# Designing a minibinder against RecX

RecX is a bacterial regulatory protein known for modulating the recombinase RecA. The site considered here is mostly helical, with nonpolar side chains set among lysines and polar amides.

Target sequence: MQPFRNHISKEKAIPKIRHYCAYQERTHQEVKEKLYGFGLRKDDVEEILSGLIEEDYLNEERFACQFAGGKFRLKKWGRVKIMHELKQKGVSSYNLKKALTSIDEDDYAATLQKLAIDKWDSLKGEQYLNRQAKAISYLLQKGYELPLAQKAVKGCREGNDPVND

Starting binder, 86 residues: DDDDDDDDDEGNLEYRLYLVKQLFKFFFETAEESAEEWRELKGDEGPNEDDDEDLREYLENQFRNFLKIMEEALEEDEEEEEEERR

Backbone model:
């Protein structure tokens, strides 16, 4: 029950929301919520949102691609975890797909392989099947797809002699 | 404040259930391979009940270890998320 807070006119809202978008990439949902917080009506919110998109202050594809790239590069997240987080932020299915496909496949495979190797080596001395399960569990937690995680760990098991198939 | 955390917890629960499903899928596929490997190490079978019980104990031990690993994995995921929020 705080109807008084942030009731400002449409004209005063526009520079504030432009600054809000310029400061950091935003989702459509974040911008709508901020505008409603100013006390604006739905028609005004939709009009301002459309203008922000037209003027390129707001681009949810750009947000999603930057989020995916950042989490992949900095936290080494796999696509499954990235997808889950983007869905939680209200990103559309279209923009979610664009973000996931924007991750370079060779970089993705190399990162997964390095994570698998590093984890496998850290488990030296563990009983073989436990080592495998722990490595797979780790990769799944990071968000990598089970078939890819299994392939990467299988490669570690075979050591320096890759599968001849 | 806590309500916001509850909404985030519901999303985390859904992802954790997905992880559990993937881990059970992995375990089931691995258990079939483990049983076959156990038989090869034992050599040719003896048709006695001791062999069946030994395989059961082996698979039960693997399942208990799997459950422990899954529990630890879920704990590690929670710790990582807290660090990322800071």

Binder helix 1 lays Y15, L19, L23 and F26 across a target surface that includes V80, H84, I136 and L140. From helix 2, binder I69 meets target A133, while binder D77 and E80 pair with target lysines.

All structures and binding effects here are computational predictions, with no experimental measurements behind them. Each round mutates the baseline, meaning the best design so far, and is compared with it.

## The target-facing side of helix 2

Round 1 introduces I69R, and predicted binding deteriorates. The isoleucine rests against target N130, A133 and K134, whereas arginine keeps only K134. Losing a compact nonpolar contact and placing a positive charge beside a lysine probably both cost something.

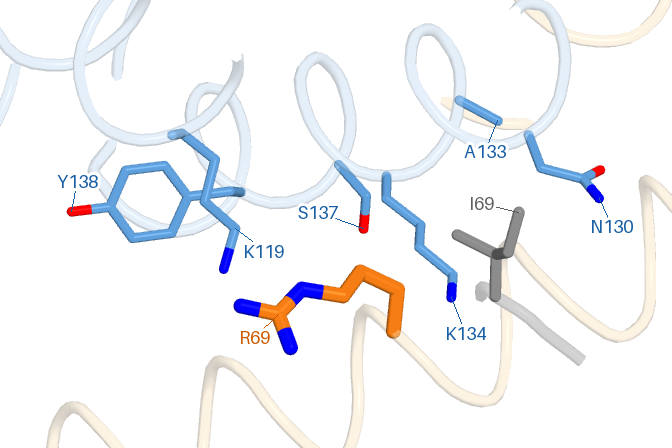
Binder mutation I69R near target N130, A133 and K134, with the old side chain gray, the new one orange and target residues blue. Throughout, dashed lines are the polar contacts of just the one model drawn; a bond that most other predictions lack is treated as absent in the text.

In round 2, D77A is classed as neutral for predicted affinity. Alanine gives up the salt bridge to target K81 and only grazes Q141. Binder E80 picks up K81, which may compensate. The baseline keeps D77.

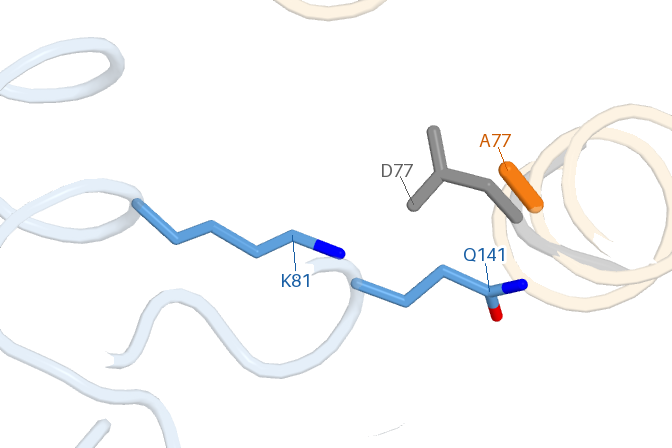
Binder mutation D77A with target K81 and Q141.

E76M, in round 3, makes predicted binding no different and is not kept. Both side chains merely brush target Q141, so methionine apparently finds little surface to bury.

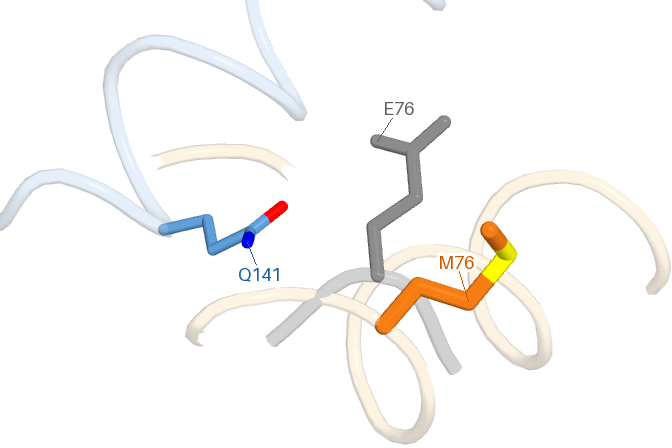
Binder mutation E76M beside target Q141.

## Helix 1 and its neighbours

Carrying Y15N and Q22L in round 4, the binder is expected to attach far less firmly. Originally Y15 covers target V80, K81 and H84, and Q22 lies against L140. The mutant cannot be placed reliably, so its contacts are unknown. Removing the broad aromatic ring is a plausible cause, but the two mutations are not separated.

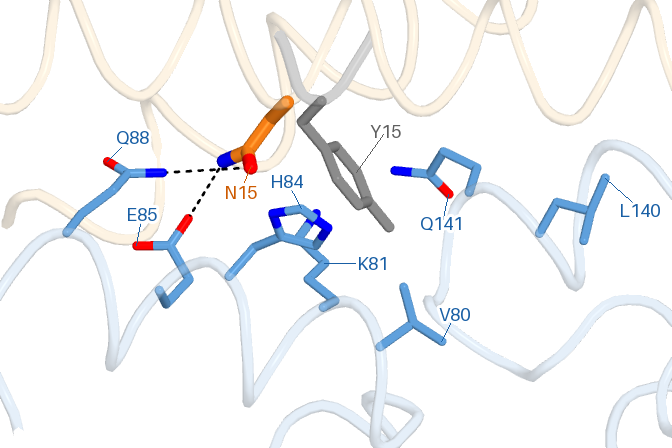
Binder mutation Y15N with target V80, K81 and H84.

Round 5 combines L23I and A73L, and modelled binding worsens. Isoleucine loosens the hold that L23 has on target S137 and L140, while the larger L73 presses against S137. The binder moves, and its G11 loses a backbone hydrogen bond to target H84. Either the altered branching or the added bulk could be responsible.

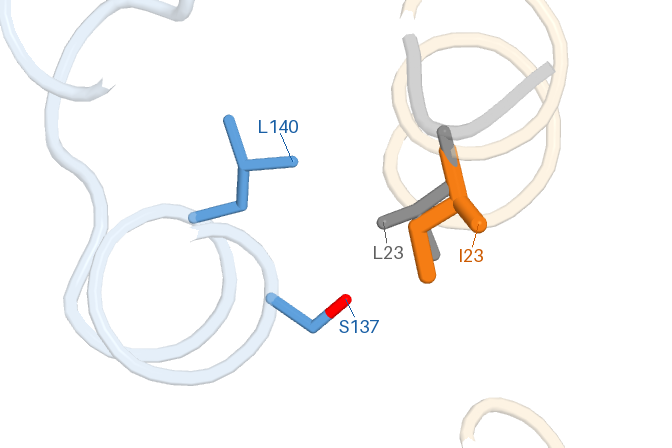
Binder mutation L23I with target S137 and L140.

In round 6, E14S, S34F and R85K together are predicted to enhance affinity. F34 settles against target L129, which serine hardly reaches. S14 gains a faint contact with target Q88, and binder position 85 stays unengaged. The binder also repositions, losing the G11 hydrogen bond while its Y15 gains one to the backbone of target G143. Covering a leucine with a nonpolar ring is a reasonable explanation, though F34 is not tested alone. All three mutations enter the baseline.

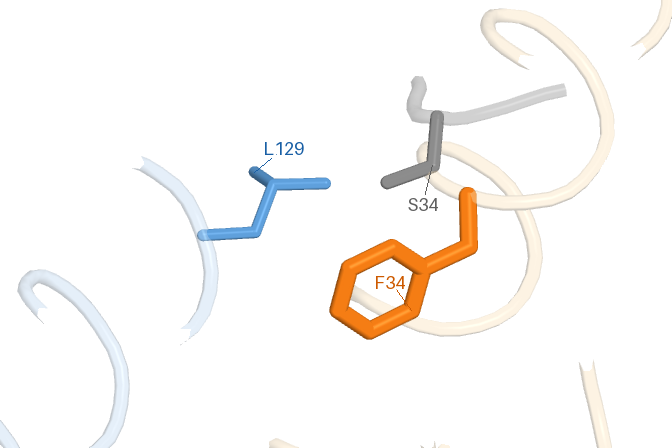
Binder mutation S34F beside target L129.

Y15F with T30L, in round 7, makes predicted binding stronger. Phenylalanine retains the tyrosine's contacts with target V80, K81, H84 and Q141, but lacks the hydroxyl for hydrogen bonding to the L140 and G143 backbone. L30 reaches target L129 and Q132, where threonine has no lasting contact, and binder Y58 joins it at L129. The hydroxyl thus seems dispensable here, and more nonpolar cover may help. Both mutations are kept and share the credit.

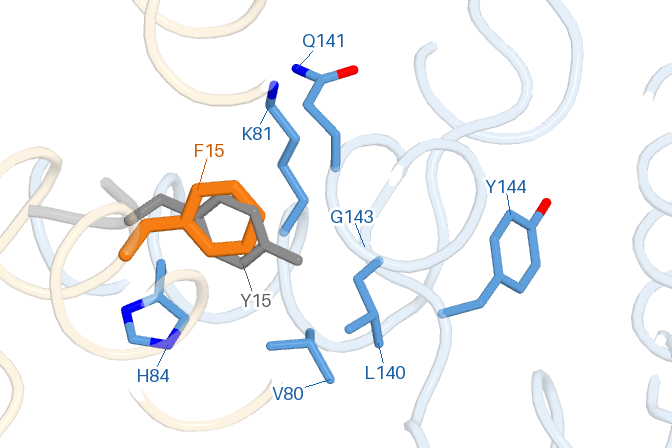
Binder mutation Y15F with target V80, K81, H84, L140, Q141 and G143.

## Around target L140 and Q141

With Q62A and D77L in round 8, the binder is predicted to hold less firmly. A62 loses light contacts with target Q127, L129 and N130. L77 only skims target K81 and Q141, giving up the aspartate's salt bridge, and binder E80 loses its hydrogen bond to Q141. Since D77A was tolerated earlier, the missing charge alone may not explain the drop.

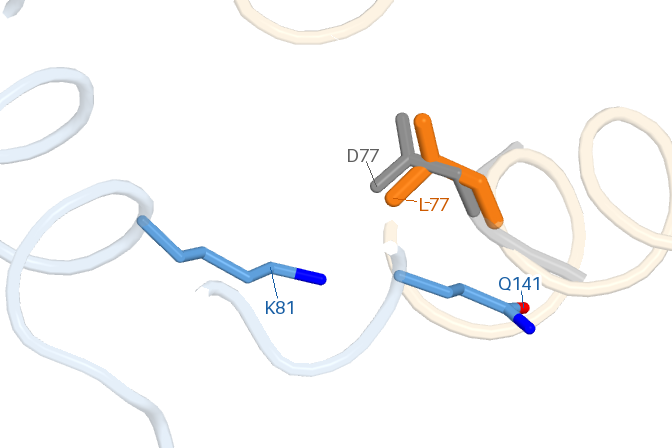
Binder mutation D77L with target K81 and Q141.

Round 9 brings E10P, L19F and A73E, and predicted binding deteriorates sharply. Binder loop position 10 stays clear of the target, F19 meets target L140 and Q141 just as leucine does, and E73 pushes up to S137. Binder L30 and Y58 both let go of target L129. Larger side chains at 19 and 73 may disturb the fit, but this round cannot apportion the loss.

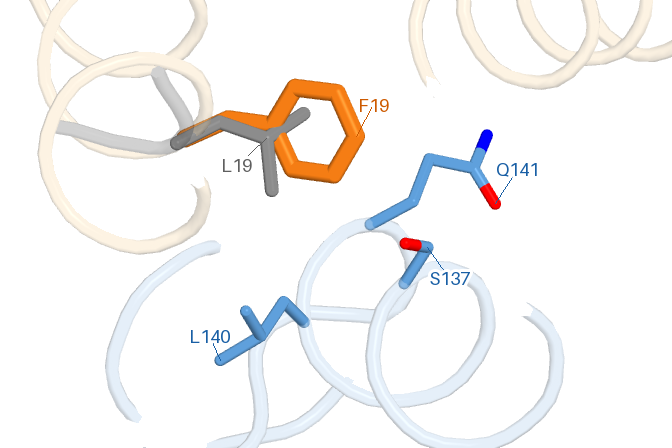
Binder mutation L19F with target S137, L140 and Q141.

In round 10, Q22S is computed to be affinity-neutral. Glutamine brushes target L140 and L146, while serine sits against L140. Binder Y18 gains hydrogen bonds to the backbone of target Y144 and L146, perhaps using the vacated space. These contacts bring no net advantage, and Q22 stays.

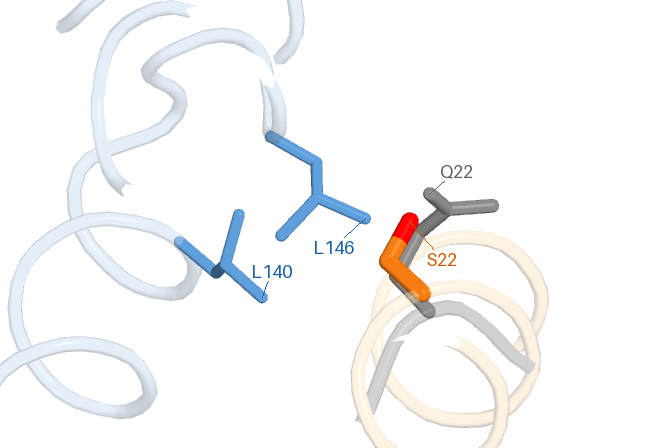
Binder mutation Q22S with target L140 and L146.

## Outside the contact surface

E37Q, in round 11, leaves predicted binding as it is and is set aside. Neither side chain engages the target. A salt bridge between binder D9 and target K87, present since round 7, disappears at no evident cost.

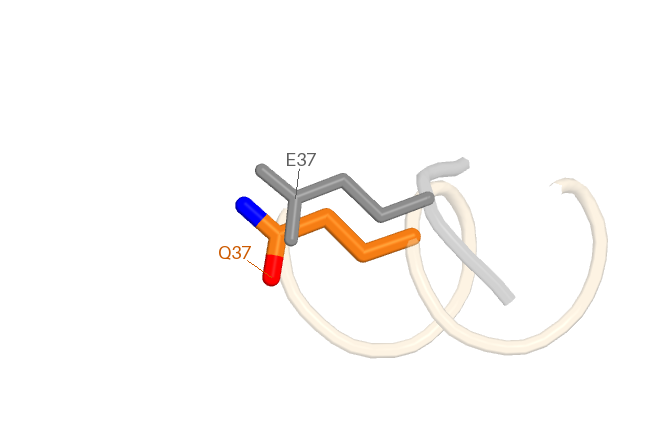
Binder mutation E37Q, with no target residue near enough to draw.

Carrying N48T in round 12, the binder is expected to attach with about equal firmness. This loop position lies away from the target with either polar side chain, and the baseline is unchanged.

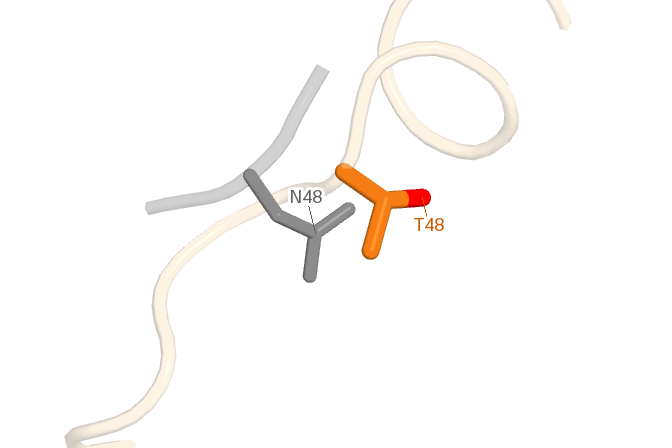
Binder mutation N48T, with no target residue within drawing range.

## Helix 2 from target N130 to Q141

Round 13 tests A73E alone, and modelled binding falls steeply. Alanine lightly touches target S137 and Q141. Glutamate instead forms a salt bridge with target K119 as the binder moves, and binder Y58 and E76 lose contact with target L129 and Q141, respectively. The position seems too tight for a long charged side chain, and this mutation could suffice to explain round 9.

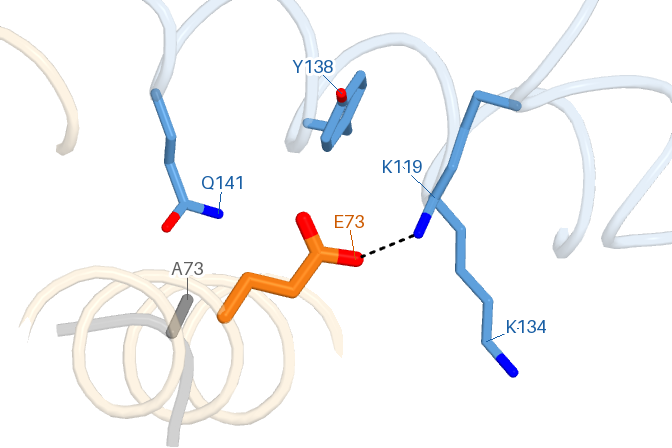
Binder mutation A73E with target K119, K134, Y138 and Q141, the old binder superimposed on the new pose.

In round 14, E76Y is predicted to reduce affinity. Tyrosine lies against target Q141, as glutamate now does, but binder F26 loses target Q150 and binder L30 loses target L129. Methionine was tolerated on the starting design, so the rigid ring may be harder to accommodate, though the local contacts do not show why.

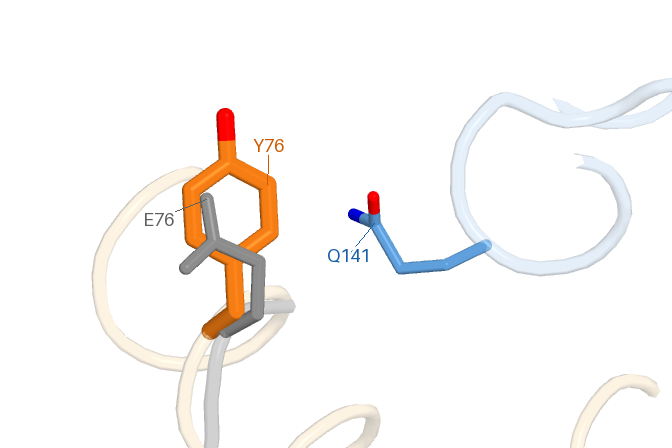
Binder mutation E76Y beside target Q141.

N65D, in round 15, makes predicted binding stronger and joins the baseline. Asparagine hardly reaches target N130, whereas aspartate sits against it and forms a hydrogen bond. Binder F66 gains target L129 and A133, and binder I69 gains N130, although binder F26 and Y58 lose some contact. A carboxylate is a good hydrogen-bond acceptor and may seat this stretch of helix more closely.

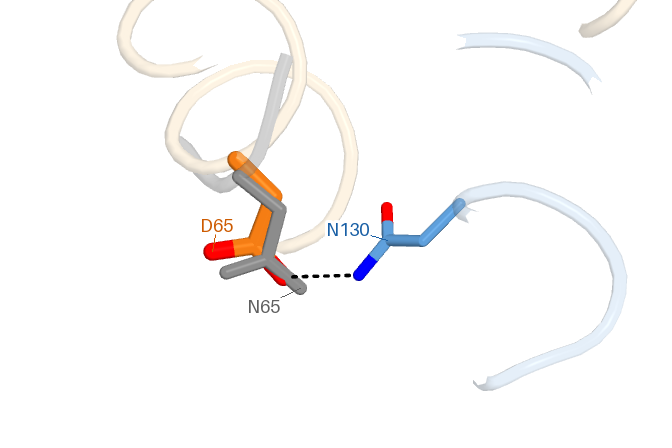
Binder mutation N65D beside target N130.

Carrying A73E on this new baseline in round 16, the binder is expected to attach much less firmly. Glutamate now bears on target Q141, which alanine only brushes, and the binder is again displaced. Its L23, F27 and L30 lose target L140, A133 and Q132, respectively. Every larger residue tried at 73 accompanies a predicted loss, suggesting that space is limited.

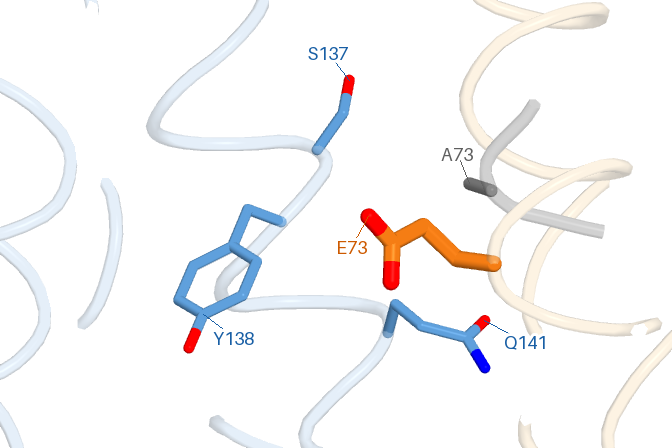
Binder mutation A73E with target S137, Y138 and Q141.

## The first half of helix 1

Round 17 pairs L19F with Q22S, and predicted binding deteriorates greatly. F19 adds target S137 to the leucine's L140 and Q141 contacts, and S22 sits closer to L140 and L146. However, binder F27 and F66 both lose target A133, and F66 also loses L129. Q22S was neutral on an earlier baseline, so the bulkier F19 is the likelier cause, perhaps by propping the surfaces apart.

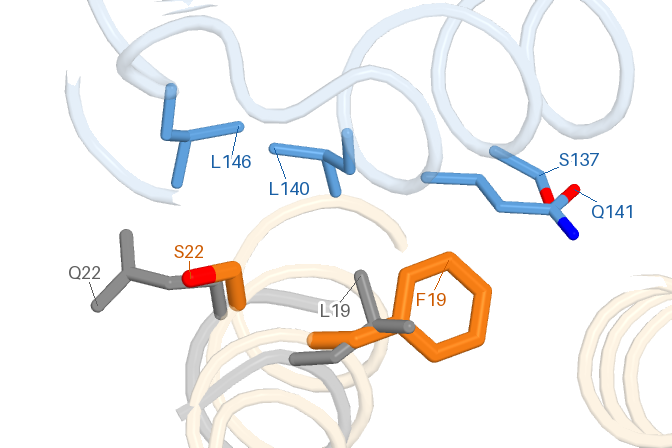
Binder mutations L19F and Q22S with target S137, L140, Q141 and L146.

In round 18, G11A is classed as neutral for predicted affinity and is not adopted. Glycine grazes target Q88, while alanine touches M83 and K87. A methyl group at this edge apparently adds too little to matter.

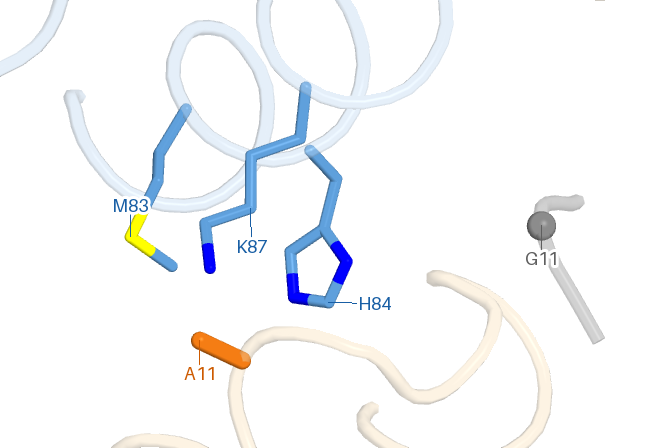
Binder mutation G11A with target M83, H84 and K87, the old binder superimposed on the new pose.

## What the predictions favor at this site

The best design overall comes from round 15 and carries E14S, Y15F, T30L, S34F, N65D and R85K. It is predicted to bind far better than the starting design, with a confidently modelled interface.

Final binder: DDDDDDDDDEGNLSFRLYLVKQLFKFFFELAEEFAEEWRELKGDEGPNEDDDEDLREYLENQFRDFLKIMEEALEEDEEEEEEEKR

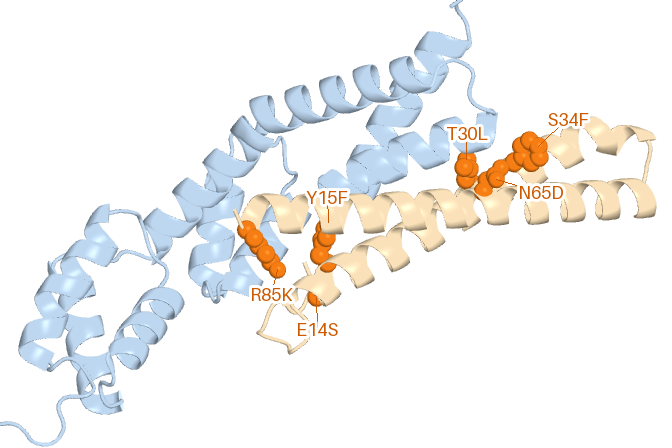
The final complex, with the target pale blue, the binder pale orange and side chains that differ from the start as orange spheres.

The predictions favor a continuous nonpolar face on binder helix 1. It has an aromatic ring at 15 over target V80, K81 and H84, leucines at 19 and 23 against target L140, and F26 against target I136 and L146. Binder L30, F34 and F66 gather around target L129. Most of this support comes from combined mutations or modelled contacts, so individual contributions remain uncertain.

On binder helix 2, the predictions favor aspartate at 65 for target N130, isoleucine at 69 over target A133, and a small residue such as alanine at 73. Binder D77, E80 and E84 complement target K81, K71 and K75, although D77 can be spared in the starting design.

The mutations to avoid are glutamate at binder position 73, arginine at 69, tyrosine at 76 and probably phenylalanine at 19. Extra contacts at a mutated position are a poor guide when the rest of the binder loses its fit.